Antibody Fv against a beta-lactamase family protein from Thermosyntropha lipolytica: changes at the interface

The target is a beta-lactamase family protein from the bacterium Thermosyntropha lipolytica, and the sequence used here may be only one domain of it. The binder is an antibody Fv, a heavy and a light variable domain.

Target sequence: MISPSENMQGIMMIGFFIRPVLPRLYTLAVLLEQAGSGRIGLDEDYVLRAEDKYVQGTRVEGSGILKGMKPGKIYSYRELAYLMITASDNVAANIILDRIGFPIVNKNMLKYYFL

Starting design: VH: EVQLQESGPSLVKPSQTLSLTCSVTGDSSRNFHISWIRKFPGNKLEYMGYINSSGDTDYHPSLKSRISITRDTSKNQYYLQLNSVTTEDTATYYCASDILSVWGAGTTVTVSS VL: DIVLTQSPATLSVTPGDSVSLSCRASQSVNILVHWYQQKSHESPRLLIKYTSMLMSGIPSRFSGSGSGTDFTLSINSVETEDFGMYFCQQDRSFPDTFGGGTKLEIK

In silico complex, binder last:
Amino acid sequence: MISPSENMQGIMMIGFFIRPVLPRLYTLAVLLEQAGSGRIGLDEDYVLRAEDKYVQGTRVEGSGILKGMKPGKIYSYRELAYLMITASDNVAANIILDRIGFPIVNKNMLKYYFL
Amino acid sequence: EVQLQESGPSLVKPSQTLSLTCSVTGDSSRNFHISWIRKFPGNKLEYMGYINSSGDTDYHPSLKSRISITRDTSKNQYYLQLNSVTTEDTATYYCASDILSVWGAGTTVTVSS
Amino acid sequence: DIVLTQSPATLSVTPGDSVSLSCRASQSVNILVHWYQQKSHESPRLLIKYTSMLMSGIPSRFSGSGSGTDFTLSINSVETEDFGMYFCQQDRSFPDTFGGGTKLEIK
């Protein structure tokens, strides 16, 4: 029997290859599911860190706002989700993925997730 | 619920130092990102600077030589100090938290001889 | 510093009218424009973040739009409690700056 987390990661990788926008929509869906179950608060605060802008020393590039913001600025997960979707913010996506249990852990994943 | 309240003198003489306190109540579990904003007569708003949850500060360039924002984490209090004030510093002073978008009620400071 | 220019300076309307308030930035601020209401003798109240994200507890008659340099706050069917000052703010580039405000007043 495939564990729920292994099946979830497989679904995310297929979404990467077929439709580049689907990983963010999937990430949002998982965040909202965990918020509805009480595992995450959408109004829970996150303090932006300098390391949020990198994966294995590779800068998270692309569209978005947070890559240019100073570390220490505070965002709720609701705000991070908003920026991930509306500004295609890859730093916000990276933060959310880590919180929901699917961290981007190497630069190969970064290349495929943030196309 | 988080609440912010400014306190300090309502009248300060030119060349003196303006000192204000922002008291945060309703949550003592963490340090806040606190911004100071002032509203001049005529309804012009100016962002003065902030202290973030890590204690780092940044200040409006026009104020940098005479402003200081500090805190006492044991008291959950945040402080604004503005040196060498002039009548142009007459304003209503607010503290605000970015986390909950909460503003204090404001305190009006008049700088006059 | 990024200059935000709000227009009109004053907007006189009758309750029930729909209105649009303009905020123009001197350079691109992407979607990093936030809108505040301030009534007489009150502190500012955050209405909208990131151009169009309506804050919790704010009536749905408020909405925001725009990107880059041109931004609009819209109020559908103004109510008597809506009269007061409206400010836009940017935080794309420090120092954060505010517009000069639009006064919404009863005709």

Binder residues carry the prefix H: (heavy chain) or L: (light chain); residues without a prefix belong to the target. Numbering runs sequentially along each chain, so it differs from the usual antibody schemes.

All structures here are predicted, and every verdict on binding is also computed, from how a structure prediction model rates the interface; nothing has been measured.

In the starting model, the heavy chain covers a strand and loop region of the target. H:Arg30 in CDR-H1 forms a salt bridge with Asp45, and H:Asp58 in CDR-H2 forms one with Lys70. Between them, H:His33 and H:Ile99 rest against Ile74, while H:Asn52 sits on Gly72. The light chain covers the neighbouring helices and the loop around Ile65. L:Asn30 and L:Leu32 in CDR-L1 touch Ile65. L:Tyr50 in CDR-L2 lies among Glu79, Tyr82 and Leu83, flanked by L:Lys49 near Glu79 and by L:Ser52 and L:Met53 at Tyr82. L:Asp91 in CDR-L3 pairs with Lys73. The site is therefore mixed: greasy patches at Ile65, Ile74 and Leu83, ringed by charges of both signs.

The first candidate combines two mutations, H:isoleucine 99 to glutamine in CDR-H3 and L:leucine 32 to valine in CDR-L1. It is more likely to bind, by the model, and becomes the template. Isoleucine 99 packs against Asp45 and Ile74; glutamine keeps the contact with Ile74 and adds a hydrogen bond to its backbone. Valine 32 still packs on Ile65, as leucine did. A polar side chain probably suits the strand edge better than a purely greasy one, but the two mutations are not separated. One blemish appears: H:Asp98 now sits close to Asp45, which has the same charge.

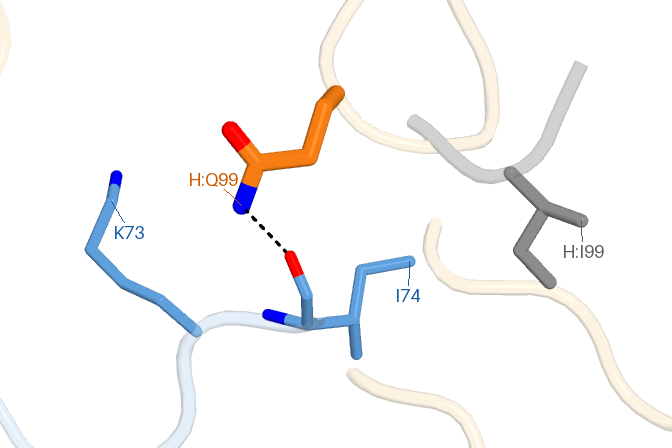
H:isoleucine 99 to glutamine, with the old side chain in gray, the new one in orange and target residues Lys73 and Ile74 in blue. These views use one predicted model apiece and draw its polar contacts as dashes; the text counts only contacts that most of the models share.

Next come L:tyrosine 50 to valine in CDR-L2 and L:arginine 92 to methionine in CDR-L3. This candidate is a poorer predicted binder, and the template stays. In the template, tyrosine 50 packs against Ile65, Glu79 and Leu83; valine reaches only Tyr82. Arginine 92 makes slight contact with the loop from Ile65 to Met69, and methionine keeps only a trace of it, at Met69. Losing the broad aromatic ring is a likely cause, though the pair cannot be split here.

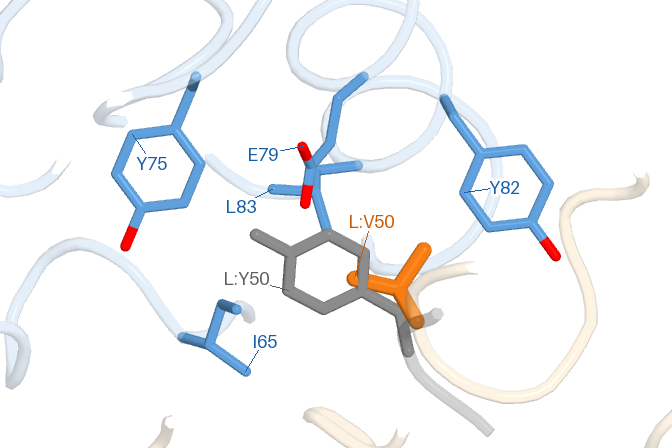
L:tyrosine 50 to valine, shown with target residues Ile65, Tyr75, Glu79, Tyr82 and Leu83.

The following candidate changes one residue, L:tyrosine 50 to threonine. The model predicts a large loss, so the template is kept. With threonine in place, the prediction no longer settles on a reliable arrangement, and no new contacts can be read. Threonine is small and has no ring, so it probably cannot replace the tyrosine's packing across Ile65, Glu79 and Leu83. Here the loss belongs to position 50 alone.

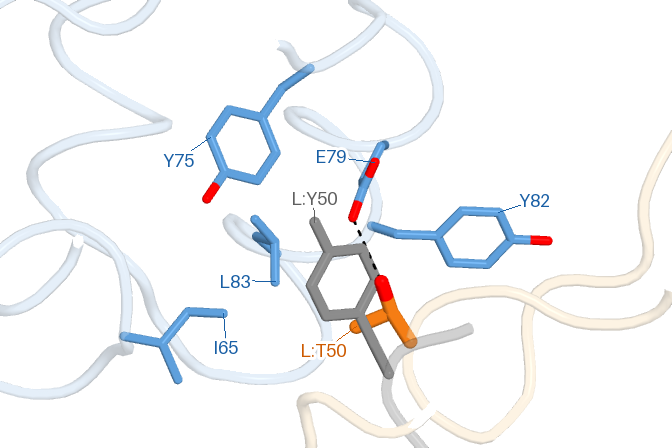
L:tyrosine 50 to threonine, shown with target residues Ile65, Tyr75, Glu79, Tyr82 and Leu83.

On the heavy chain, H:histidine 33 to leucine in CDR-H1 is tried by itself. It is far less likely to bind, by the model, and is not carried forward. Histidine 33 packs against Ile74 in the template, while the leucine version has no dependable pose. Leucine is greasy and might be expected to suit an isoleucine, so the contacts do not explain the size of the loss.

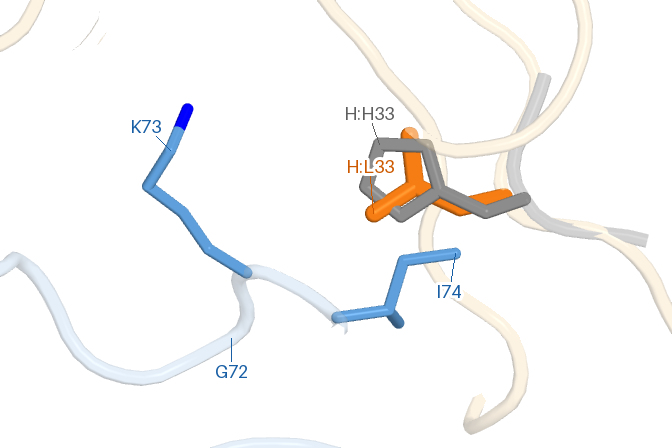
H:histidine 33 to leucine, laid onto the earlier design's pose, with target residues Gly72, Lys73 and Ile74.

Another candidate pairs L:tyrosine 50 to glutamate with L:aspartate 96 to asparagine in CDR-L3. The predicted loss is large, and the template is unchanged. Tyrosine 50 gives up its packing, and aspartate 96 gives up a salt bridge with Lys73; the model places neither replacement with confidence. Glutamate brings a negative charge towards Glu79, and asparagine has no charge to offer Lys73. Both changes look unfavourable, but this candidate does not say how much each contributes.

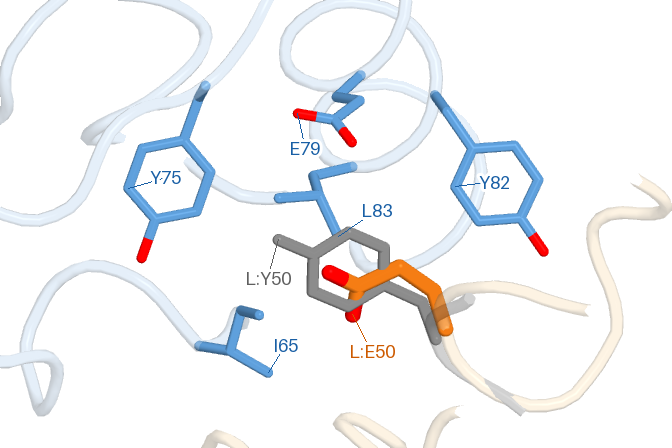
L:tyrosine 50 to glutamate, laid onto the earlier design's pose, with target residues Ile65, Tyr75, Glu79, Tyr82 and Leu83.

L:asparagine 30 to lysine in CDR-L1 is then joined with L:tyrosine 50 to methionine. This is a much poorer predicted binder, and the template stands. Asparagine 30 and tyrosine 50 both pack on Ile65 in the template, and the new model gives no trustworthy position for either substitute. Lysine puts a charge beside a greasy residue, while methionine is greasy but lacks a ring. The blame cannot be divided between them.

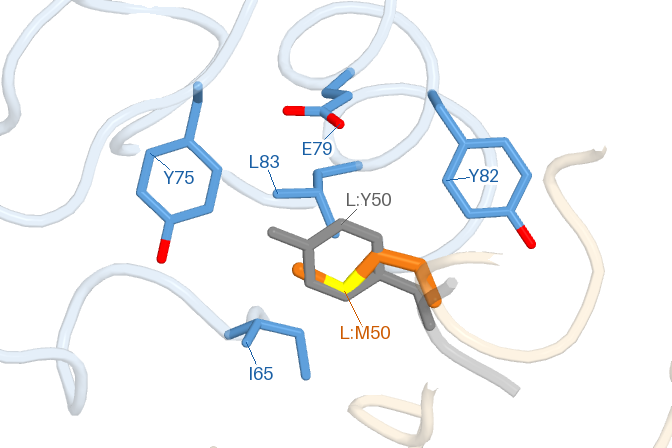
L:tyrosine 50 to methionine, shown with target residues Ile65, Tyr75, Glu79, Tyr82 and Leu83.

The next pair is L:serine 52 to isoleucine in CDR-L2 and L:aspartate 96 to tryptophan in CDR-L3. By the model it is far less likely to bind, and neither mutation is kept. Serine 52 has a hydrogen bond to Tyr82 and aspartate 96 a salt bridge with Lys73; the modelled variant shows no reliable contact at either place. Tryptophan cannot supply the negative charge that Lys73 pairs with, which may be part of the loss. The effect of isoleucine remains unresolved.

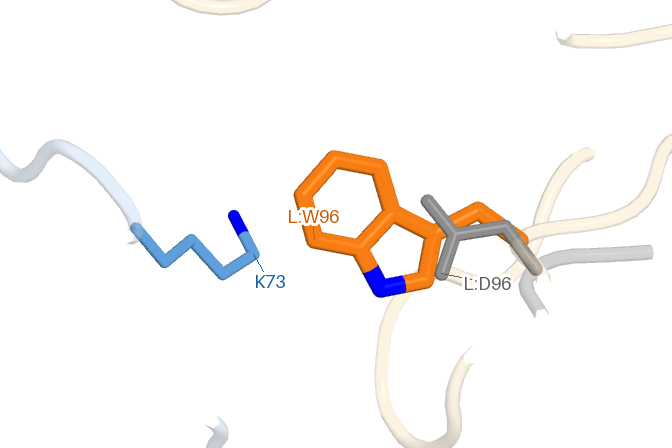
L:aspartate 96 to tryptophan, shown with target residue Lys73.

L:tyrosine 50 to glutamate now appears without a partner. It is less likely to bind, by the model, and the template does not change. The ring's packing on Ile65, Glu79 and Leu83 is gone, and the glutamate's position is uncertain. A second negative charge near Glu79 is a plausible reason. The drop is plain but smaller than when asparagine 96 came along, which hints that L:Asp96 mattered too.

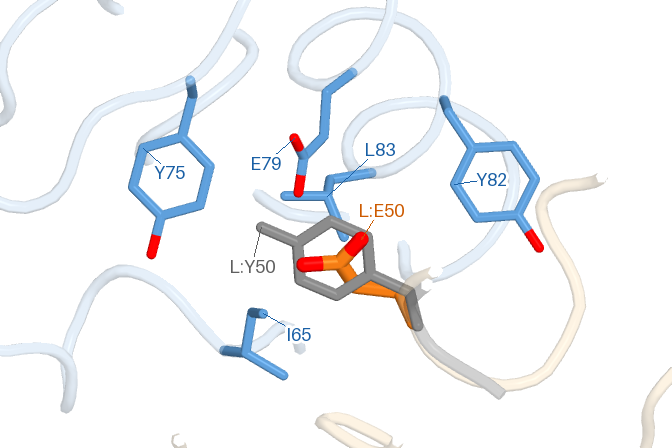
L:tyrosine 50 to glutamate on its own, shown with target residues Ile65, Tyr75, Glu79, Tyr82 and Leu83.

In CDR-H2, H:asparagine 52 to tyrosine is the single mutation of the next candidate. Predicted binding is essentially unchanged, so the template is retained. Asparagine 52 has a hydrogen bond to the backbone of Gly72; tyrosine instead packs on Lys70 and Lys73. Meanwhile, the salt bridges from L:Asp91 and L:Asp96 to Lys73 disappear. The new packing may be offset by those lost charge pairs.

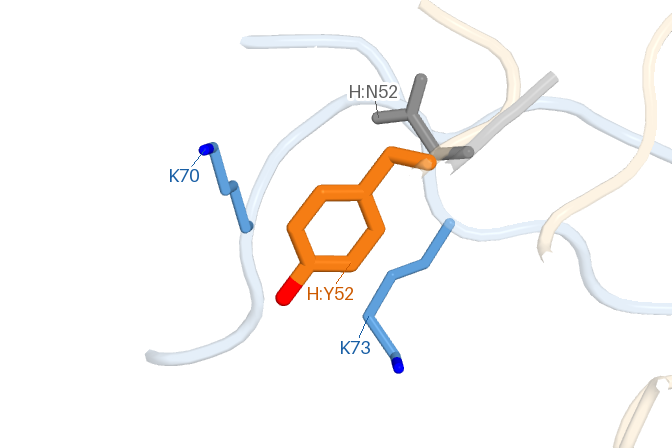
H:asparagine 52 to tyrosine, with the old binder laid onto the new pose and target residues Lys70 and Lys73.

One candidate alters position 50 in both chains: H:tyrosine 50 to tryptophan and L:tyrosine 50 to glutamate. A large loss is predicted, and the template remains. The heavy-chain tyrosine only grazes Pro71 and Gly72, while the light-chain one packs broadly; neither new side chain is placed with confidence. The glutamate is already unfavourable alone, probably through its charge near Glu79. The larger drop here suggests that tryptophan does not help, without proving it harmful by itself.

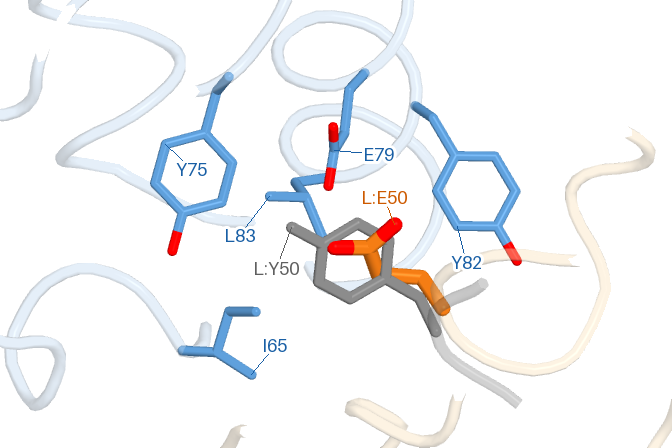
L:tyrosine 50 to glutamate, from the candidate that also changes H:Tyr50, shown with target residues Ile65, Tyr75, Glu79, Tyr82 and Leu83.

L:isoleucine 31 to leucine in CDR-L1 is a conservative swap. The model sees no real difference, and the template is kept. Isoleucine 31 lightly touches Ile65, Leu83 and Ala87; leucine does much the same at Ile65 and Ala87. Two greasy side chains of equal size are probably interchangeable at such a shallow contact. The hydrogen bond from H:Asn52 to Gly72 is lost, with no visible penalty.

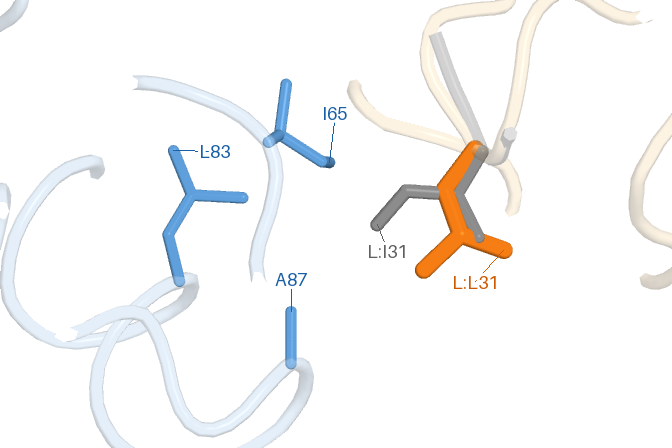
L:isoleucine 31 to leucine, shown with target residues Ile65, Leu83 and Ala87.

Two light-chain mutations follow, L:valine 32 to phenylalanine in CDR-L1 and L:phenylalanine 94 to asparagine in CDR-L3. The candidate is far less likely to bind, by the model, and the template holds. Valine 32 packs on Ile65, whereas phenylalanine 94 has no lasting contact with the target. Neither replacement has a clear pose. Phenylalanine may be too bulky for the space valine fills, but the loss could equally come from position 94.

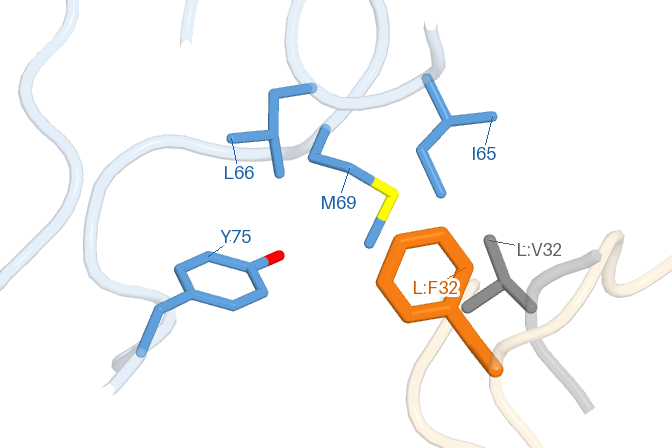
L:valine 32 to phenylalanine, shown with target residues Ile65, Leu66, Met69 and Tyr75.

H:serine 54 to aspartate in CDR-H2 is combined with L:tyrosine 50 to asparagine. This makes a poorer predicted binder, and the template carries on. Serine 54 merely brushes Val47, and aspartate finds no steady contact. Asparagine 50 forms a hydrogen bond to Glu79 but gives up the tyrosine's packing, and the L:Asp96 salt bridge with Lys73 also goes. One polar contact probably does not repay the lost ring, although the aspartate may share the blame.

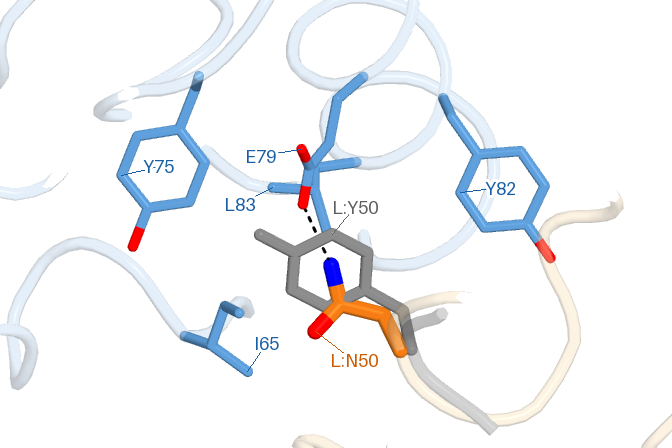
L:tyrosine 50 to asparagine, shown with target residues Ile65, Tyr75, Glu79, Tyr82 and Leu83.

H:tyrosine 50 to arginine is tested alone. There is a predicted loss, and the mutation is dropped. Tyrosine 50 lies lightly against Pro71 and Gly72; arginine ends up near Lys70 and Lys73. All three are positively charged, so repulsion is the likely reason.

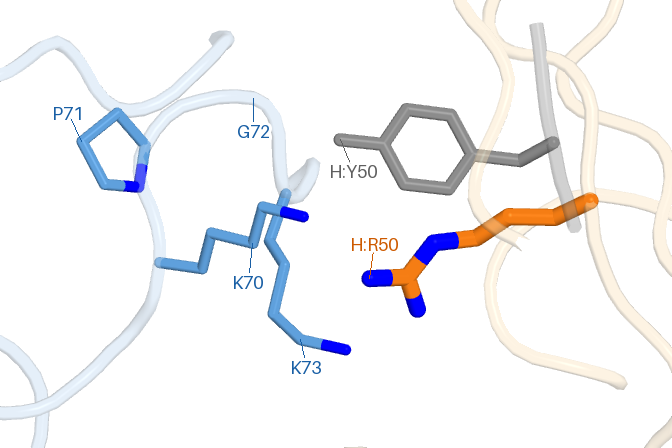
H:tyrosine 50 to arginine, shown with target residues Lys70, Pro71, Gly72 and Lys73.

The next candidate carries H:asparagine 31 to proline in CDR-H1 and L:arginine 92 to leucine in CDR-L3. It is a better predicted binder and becomes the new template. Position 31 has no steady target contact before or after. Arginine 92 touches Ile65, Gly68 and Met69 lightly, and leucine touches only Met69, so the direct contacts do not account for the gain. A greasy side chain may simply suit this uncharged loop better than arginine, but proline's share is unknown. L:Tyr50 regains a backbone hydrogen bond to Tyr82.

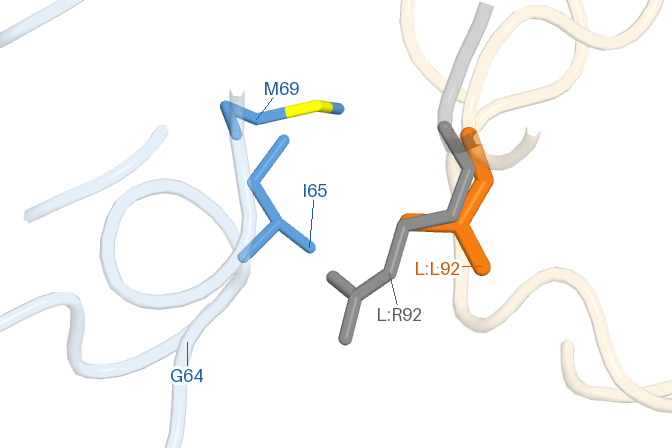
L:arginine 92 to leucine, shown with target residues Gly64, Ile65 and Met69.

L:serine 52 to alanine in CDR-L2 is made on this updated template. The model gives it a predicted gain, and it is carried forward. Serine's hydrogen bond to Tyr82 is lost, and alanine just touches the same residue. A small nonpolar side chain may sit more easily beside the aromatic ring than a polar one, so that hydrogen bond is evidently not essential to the prediction.

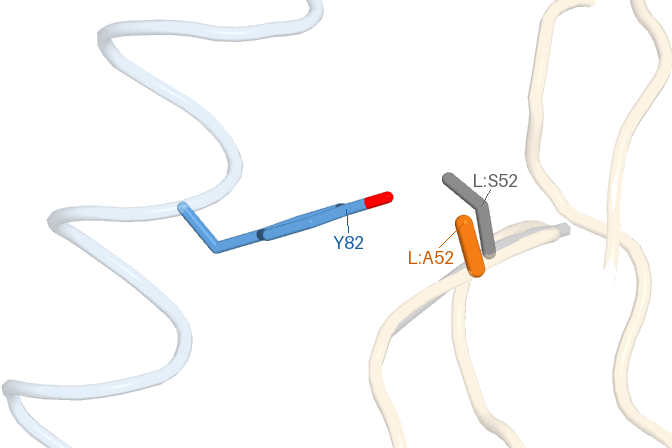
L:serine 52 to alanine, shown with target residue Tyr82.

This last candidate is the best design overall. It differs from the start by H:asparagine 31 to proline, H:isoleucine 99 to glutamine, L:leucine 32 to valine, L:serine 52 to alanine and L:arginine 92 to leucine. It is far more likely to bind than the starting design, by the model, which holds its predicted interface with moderate confidence.

Final design: VH: EVQLQESGPSLVKPSQTLSLTCSVTGDSSRPFHISWIRKFPGNKLEYMGYINSSGDTDYHPSLKSRISITRDTSKNQYYLQLNSVTTEDTATYYCASDQLSVWGAGTTVTVSS VL: DIVLTQSPATLSVTPGDSVSLSCRASQSVNIVVHWYQQKSHESPRLLIKYTAMLMSGIPSRFSGSGSGTDFTLSINSVETEDFGMYFCQQDLSFPDTFGGGTKLEIK

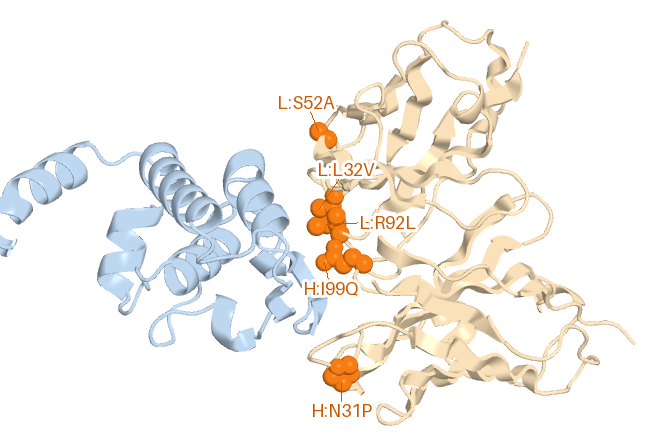
The whole final complex, with the target in pale blue, the binder in pale orange and the side chains that differ from the start as orange spheres.

What the predictions favor for this target is an aromatic anchor surrounded by matched charges. The clearest position is L:50. Tyrosine packs there on Ile65, Tyr82 and Leu83 in the final model, and every replacement tried did worse. Threonine and glutamate failed alone; valine, methionine and asparagine failed only in company, so their evidence is weaker. Neither grease nor a hydrogen bond seems to replace the ring, and a negative charge near Glu79 is best avoided.

Around Ile65, small or medium side chains are favored: valine at L:32, and leucine at L:92, where it packs on Ile65 in the final model. Both arrived with partners, so their individual worth is unproven. At L:52, beside Tyr82, alanine is preferred to serine.

On the heavy chain, H:33 favors histidine over leucine, for reasons the contacts leave open. Glutamine at H:99 can bond to the backbone of Ile74, though its gain came jointly with valine 32. H:52 tolerates both asparagine and tyrosine.

Charge should complement the target. Lys70 and Lys73 call for acidic partners, as H:Asp58 and L:Asp91 provide, and arginine at H:50 is disfavored. Asp45 and Glu79 call for basic partners, as H:Arg30 and L:Lys49 provide. These four binder residues were never varied, so their importance is read from the modelled contacts alone. H:Asp98, still close to Asp45, remains an apparent weak point that no candidate addressed.